Interviewer: The target is an acylphosphatase from the Patescibacteria group: MLKHINIKIYGNVQGVGFRQAIKAKADSLNITGYTRNIPNGSVYVESEGEEGNLNKLVEWCNDGPETAEVDSVKVEDGQIKEFDDFKAL

The starting nanobody, numbered sequentially along its chain, is: QVQLQESGGGLVQPGGSLRLSCTASESLLSFNVVGWYRQISGKERELVARINTFDSRTDYSDSVKGRFTITRDNTKNTVYLQMNSLKRGDTAVYYCNAGVRRRHGNNEIWGQGTQVTVSS

Predicted structure:
Amino acid sequence: MLKHINIKIYGNVQGVGFRQAIKAKADSLNITGYTRNIPNGSVYVESEGEEGNLNKLVEWCNDGPETAEVDSVKVEDGQIKEFDDFKAL
Amino acid sequence: QVQLQESGGGLVQPGGSLRLSCTASESLLSFNVVGWYRQISGKERELVARINTFDSRTDYSDSVKGRFTITRDNTKNTVYLQMNSLKRGDTAVYYCNAGVRRRHGNNEIWGQGTQVTVSS
């Protein structure tokens, strides 16, 4: 079943390759959506895919790329938007 | 400021059942593991049951295996502990615990606890 989740990633998470790593992980898990930096220093993700694969993406986001220092990952359900691919914005 | 709210404790006769609830103030996917611990009077807090939020794998202490069942409901951000065939030795304060493990560090949070008393 297709699901949509929003992910907010806090910590020392910008300027460390996080968005490109999220795109690579999302593509490998057949997840669509996007990721972008937020002015408050966080990384934001909207993602759609199979629930088990979304769970794997969230699990991975707790660490992210080697240089990231993640303090918090917040997840909320959202409405399906039917993204065609995954973009790092 | 994530919070865990326990409920469902109370007084029950031996052989009876209770269902504990632990509701998180945010998505259960914000944690790796959610579970229940208990503190029997005069003893240290001990694991009762836990559930992995990503793959639903469960783990039970030997003293409750076969009698207690941990489950979760993502739509309500709630983890349940179904306690069947209760014994006087199950009398304790039961605490919900949610944890997250990261390369940078680990965090966990505790609920306030709910009393379960098994007595005739």

Designer: All structures and binding outcomes here come from computation rather than experiment.

Interviewer: Classify the predicted effect of L29Y/S30T on binding: increased, decreased or unchanged?

Designer: Decreased. In the starting binder's CDR1, Leu29 rests against the target's Val75, and Ser30 hydrogen-bonds to the backbone of target Val73. The candidate has no reliable bound structure. Added bulk may fit poorly along this strand, but I can't blame either substitution alone.

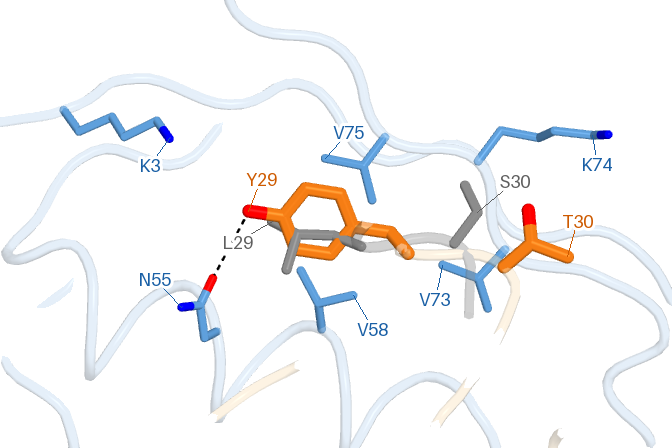
L29Y/S30T near target Val73, Lys74 and Val75, with old side chains gray, new ones orange and target residues blue. These views use one predicted model apiece and draw its polar contacts as dashes; the text goes by what most predictions agree on, which may be fewer bonds.

Interviewer: Is the R101L/R103N candidate predicted to bind more strongly?

Designer: No, it appears to bind more weakly. In CDR3, Arg101 has no stable contact, while Arg103 hydrogen-bonds to the target backbone at Asp63, Gly64 and Pro65, where a helix gives way to a loop. Asparagine may be too short to do that, though the placement is uncertain and Leu101 could also contribute.

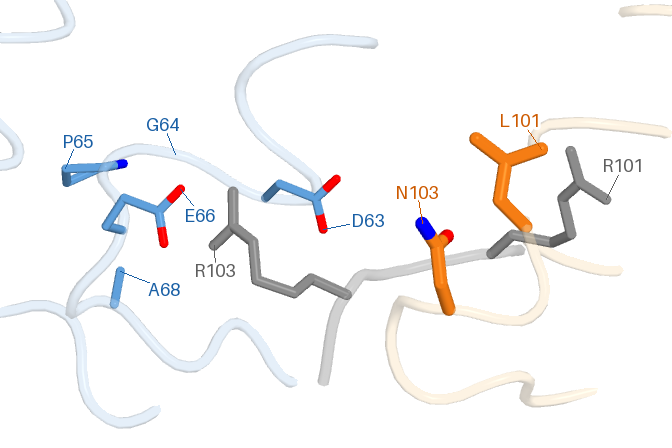
R101L/R103N overlaid on the earlier pose, with target Asp63, Gly64 and Pro65.

Interviewer: Does L29S leave the predicted affinity intact?

Designer: No, it drops, and the binder finds no convincing position. Leucine offers the target's Val75 a hydrophobic partner, which small, polar serine presumably cannot replace.

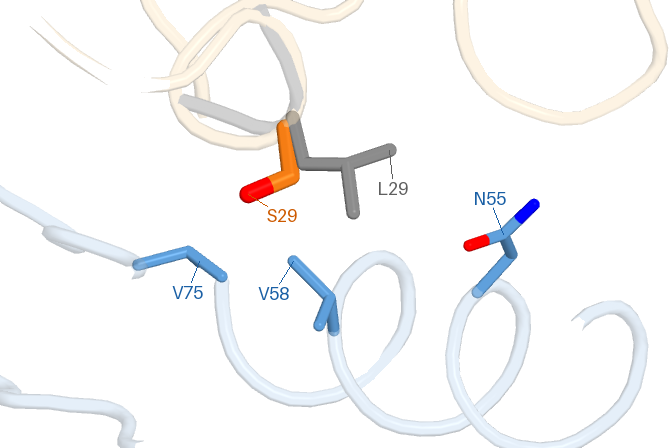
L29S overlaid on the earlier pose, near target Asn55, Val58 and Val75.

Interviewer: Suppose someone swaps in T53D. Would that be an upgrade?

Designer: No, a predicted downgrade, with no dependable pose. Thr53 in CDR2 has no lasting contact with the target, so lost contacts don't explain it. A new negative charge might be unwelcome facing such an acidic surface, but that is a guess.

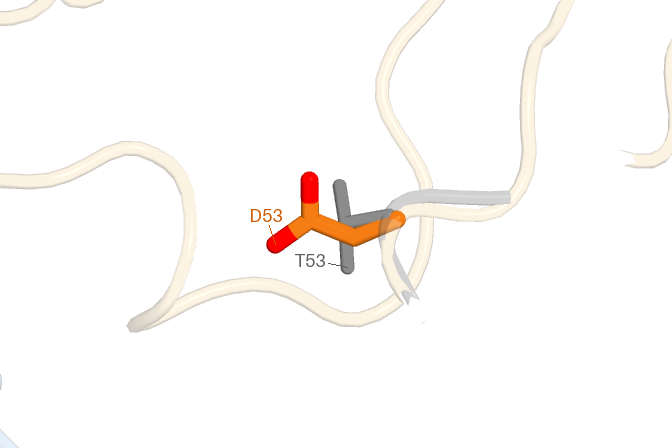
T53D overlaid on the earlier pose, with no target residue close enough to show.

Interviewer: How would you classify the effect of S30G/F54V?

Designer: Predicted binding decreases. Phe54 in CDR2 lies across Asn55, Val58 and Glu59 on the target's helix. Valine offers much less surface, and glycine removes the hydroxyl with which Ser30 can bond to the target's Val73 backbone. Either could matter, and the modelled complex is too uncertain to say more.

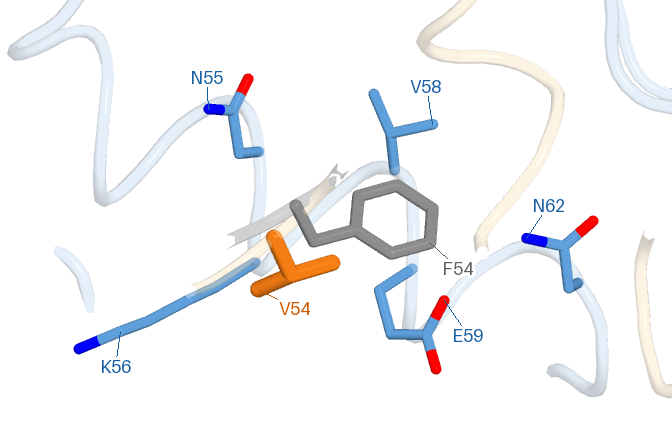
The F54V substitution beside target Asn55, Val58 and Glu59.

Interviewer: Is H104G expected to bind more strongly?

Designer: No, more weakly. His104 in CDR3 leans on the target's Glu69, and the candidate's docking is unresolved. Glycine removes that side chain and may also loosen the loop carrying the binder's Arg102 and Arg103.

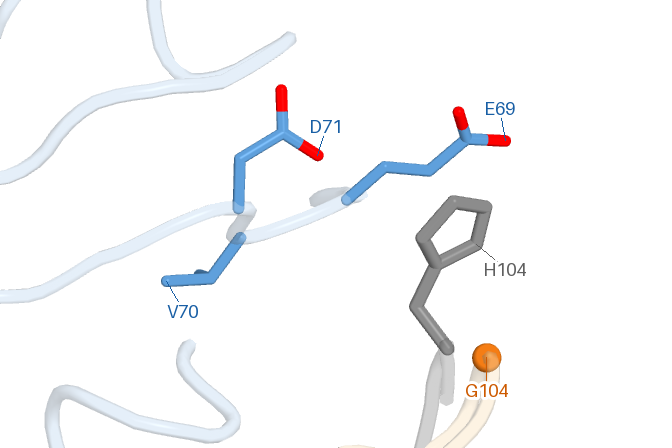
H104G beside target Glu69, Val70 and Asp71.

Interviewer: Does affinity survive F54T?

Designer: No, the predicted affinity falls, and no clear binding arrangement emerges. This time position 54 changes alone. A short, partly polar threonine probably cannot cover the target's Val58 and its helical neighbours as the phenyl ring does. The starting design remains the current lead.

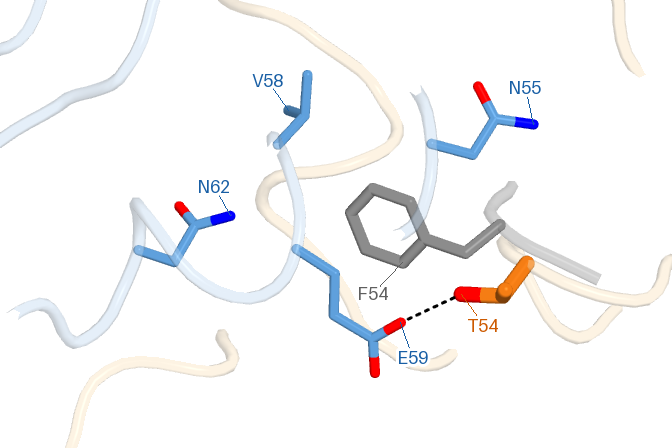
F54T facing target Asn55, Val58, Glu59 and Asn62.

Interviewer: Would swapping in S30N/N107Q be an upgrade?

Designer: Yes, a predicted upgrade. Where Ser30 bonds to the backbone of target Val73, Asn30 bonds to the backbone of Val75 and nestles against Lys74. An amide suits the exposed edge of a strand because it can both donate and accept hydrogen bonds. In CDR3, Gln107 just grazes target Asp71, whereas Asn107 has no persistent contact, and Arg103 gives up its bond to target Gly64. Position 30 shows the clearer change, but the credit belongs to the pair. Both carry forward in the current lead.

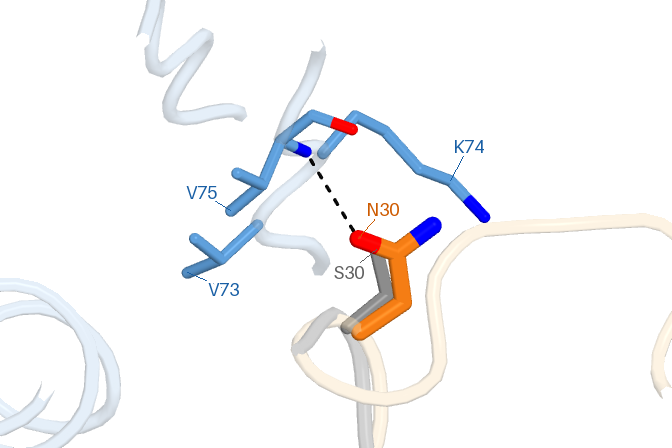
The S30N substitution alongside target Val73, Lys74 and Val75.

Interviewer: On that lead, does F54I increase binding, decrease it or leave it unchanged?

Designer: The prediction is a decrease, without a trustworthy pose. Isoleucine is hydrophobic too, so that property alone seems insufficient. The target's Asn55, Val58 and Glu59 may fit a broad, flat ring better than a branched chain.

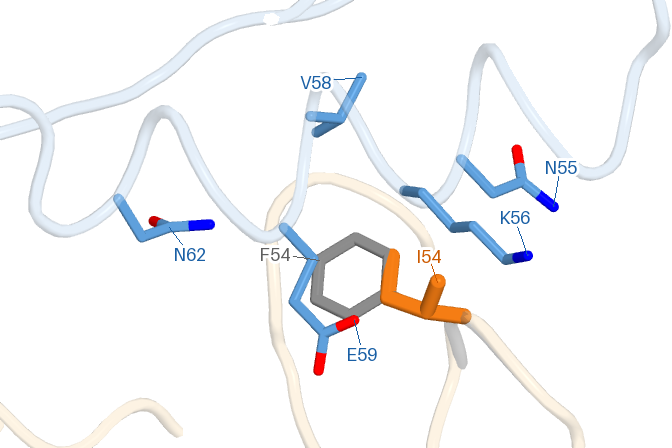
F54I overlaid on the earlier pose, against target Asn55, Val58 and Glu59.

Interviewer: Is R103S predicted to bind more tightly?

Designer: No, it appears to bind far more weakly. In the current lead, Arg103 hydrogen-bonds to the backbone of target Asp63 and Pro65 and lies against Asp63 and Glu66. Serine has neither the reach nor the positive charge to complement that acidic patch, which may be why no credible complex forms in the model.

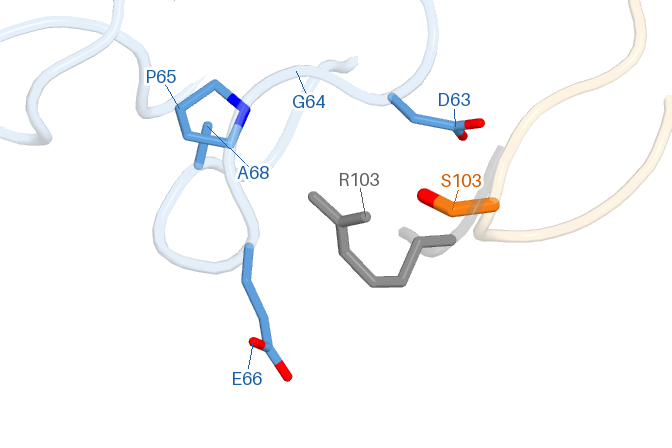
R103S near target Asp63, Pro65 and Glu66.

Interviewer: Does L29F/R102S preserve affinity?

Designer: No, predicted affinity drops sharply, and the binder's position is in doubt. Arg102 in CDR3 ties the target's helix to its strand, hydrogen-bonding to Asn62 and the Asp71 backbone while lying along Val70 and Ser72. Serine is unlikely to span that distance. Phenylalanine may also crowd the space Leu29 fills beside target Val75, so the cause isn't isolated.

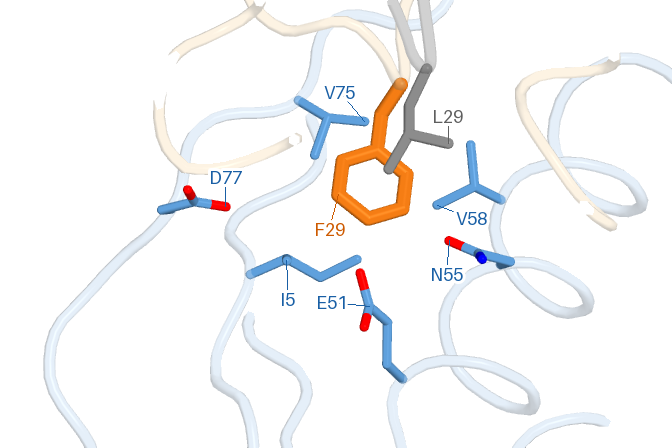
The L29F substitution near target Asn55, Val58 and Val75.

Interviewer: Suppose R103K goes in. Is that an upgrade?

Designer: No, a downgrade by prediction, though milder than with serine. The pose is again unreliable. Lysine keeps a positive charge for the target's Asp63 and Glu66, but it lacks arginine's flat guanidinium group, which can donate hydrogen bonds to several backbone carbonyls at once. I infer that charge does only part of the job.

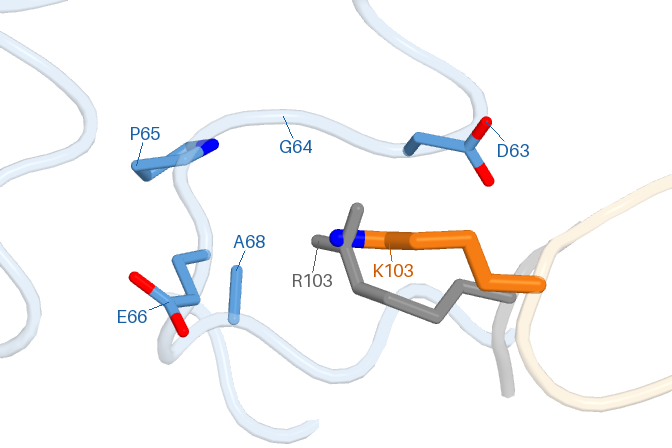
R103K near target Asp63, Pro65 and Glu66.

Interviewer: Which way does F54D/H104L move binding?

Designer: Steeply down in the prediction, with no well-defined complex. Aspartate replaces the ring lying on the target's helix and would bring a negative charge near its Glu59. Leucine replaces the polar His104 beside target Glu69. Both look like chemical mismatches, but their shares can't be separated.

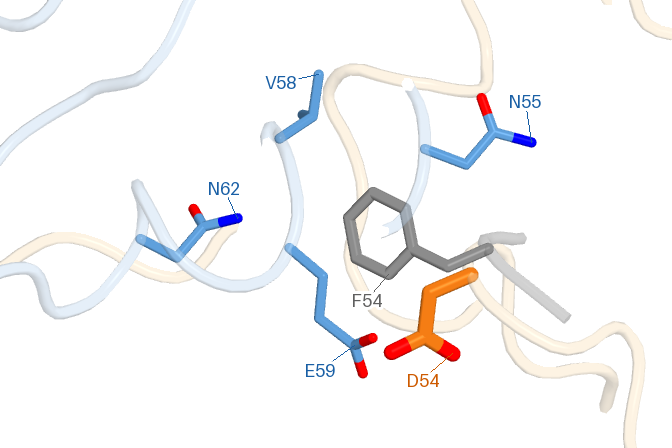
The F54D substitution overlaid on the earlier pose, near target Asn55, Val58 and Glu59.

Interviewer: Is R103H expected to be a stronger binder?

Designer: No, a much weaker one, and its orientation is unsettled. Histidine can donate hydrogen bonds, but it is shorter than arginine and mostly neutral. It probably can neither reach the backbone around target Pro65 nor complement Asp63 and Glu66.

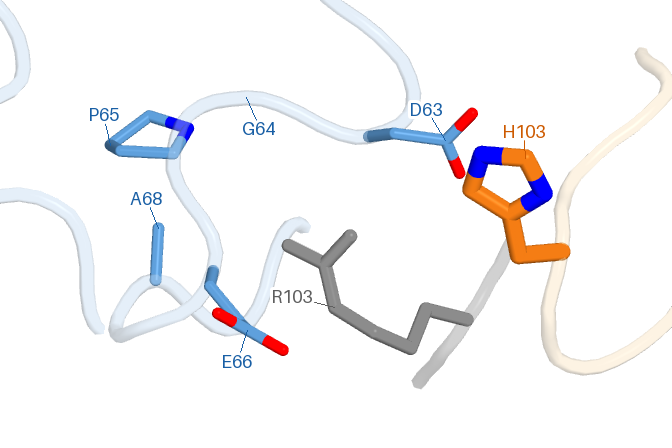
R103H beside target Asp63, Gly64, Pro65 and Glu66.

Interviewer: Does G99A leave affinity intact?

Designer: No, the predicted affinity actually increases. Neither glycine nor alanine at this position, near the base of CDR3, makes a sustained contact with the target, so the contacts offer no explanation. Alanine restricts backbone motion and might help hold the loop in its binding shape. It joins S30N/N107Q in the current lead.

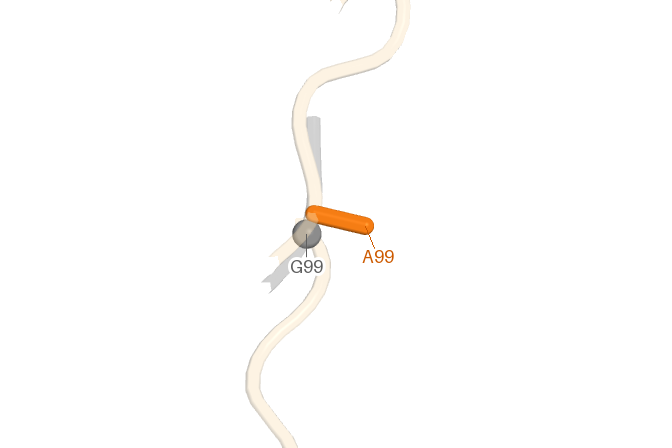
G99A, with no target residue close enough to show.

Interviewer: Would adding R101Y be an upgrade?

Designer: No, a large predicted downgrade, with no secure placement on the target. Arg101 has no regular contact to lose, so the reason isn't visible at the interface. It may support the shape of CDR3 or supply useful positive charge near an acidic target.

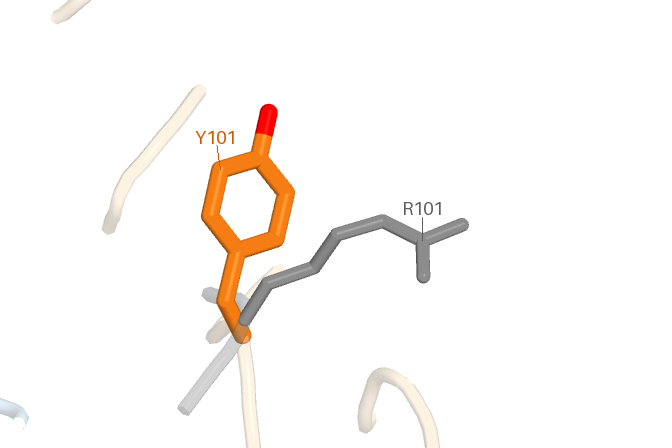
R101Y overlaid on the earlier pose, with no target residue within drawing range.

Interviewer: Classify L29Q/T53L: increased, decreased or unchanged?

Designer: Greatly decreased, according to the prediction, and the binding geometry is unclear. Glutamine puts a polar amide where Leu29 meets the target's hydrophobic Val75. Thr53 only brushes target Asn55 in the current lead, and a larger leucine might disturb CDR2. Either substitution could be responsible.

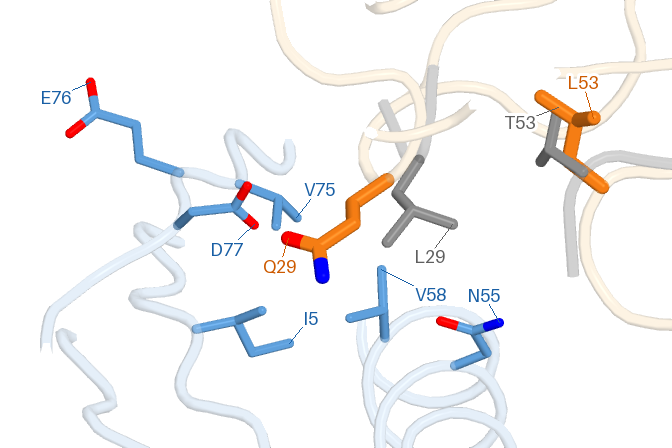
L29Q/T53L overlaid on the earlier pose, near target Asn55, Val58 and Val75.

Interviewer: Is the F54Y candidate predicted to bind more strongly?

Designer: Yes, it appears to bind far more strongly. Tyrosine keeps the ring against the target's Asn55, Val58 and Glu59 and adds a hydrogen bond to Asn62, presumably through its hydroxyl. Its backbone also bonds to target Asn55, and the binder's Arg103 gains a bond to the Glu66 backbone. The likely lesson is that this helix favors an aromatic ring with a polar tip. This candidate becomes the current lead.

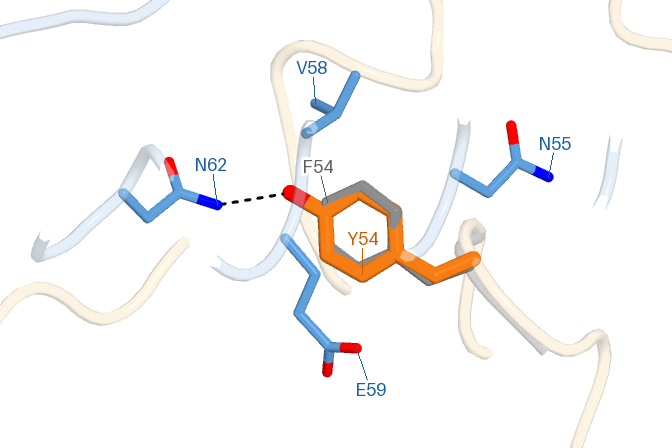
F54Y against target Asn55, Val58, Glu59 and Asn62.

Interviewer: Which design comes out best overall?

Designer: The one carrying S30N/F54Y/G99A/N107Q. It has a confidently modelled interface and is predicted to bind far better than the start. Its sequence is: QVQLQESGGGLVQPGGSLRLSCTASESLLNFNVVGWYRQISGKERELVARINTYDSRTDYSDSVKGRFTITRDNTKNTVYLQMNSLKRGDTAVYYCNAAVRRRHGNQEIWGQGTQVTVSS

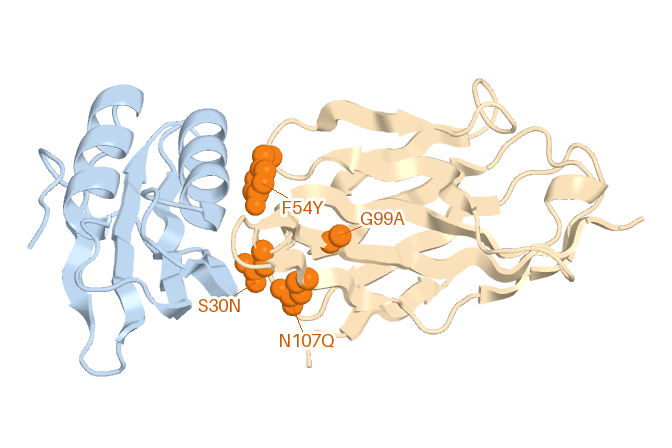
The whole final complex, with the target pale blue, the binder pale orange and side chains that differ from the start as orange spheres.

Interviewer: What does this target want from a binder?

Designer: The predictions favor a binder that covers the helix, the following loop and the neighbouring strand together. On the helix, they favor an aromatic residue at binder position 54, preferably tyrosine, which covers target Val58 and reaches Asn62.

In CDR3, they favor arginine at 103, whose length, charge and hydrogen bonding suit the target's stretch from Asp63 to Ala68. Arg102 bridges target Asn62 and Asp71, although its replacement is only seen in a pair. His104 rests on target Glu69 and, in the final design, hydrogen-bonds to Asp71.

In CDR1, they favor a medium-sized hydrophobic residue, Leu29, against target Val75 and Asn55. Asn30, which arrives together with Gln107, bonds to the strand's backbone. Glu26 forms a salt bridge with target Lys74 and Ser27 touches Val75, but neither is varied here.

The predictions argue against non-aromatic residues at 54, even lysine in place of Arg103, serine at 29 and glycine at 104. Residues with little or no contact also need care: predicted binding suffers with aspartate at 53 or tyrosine at 101, and improves with alanine at 99.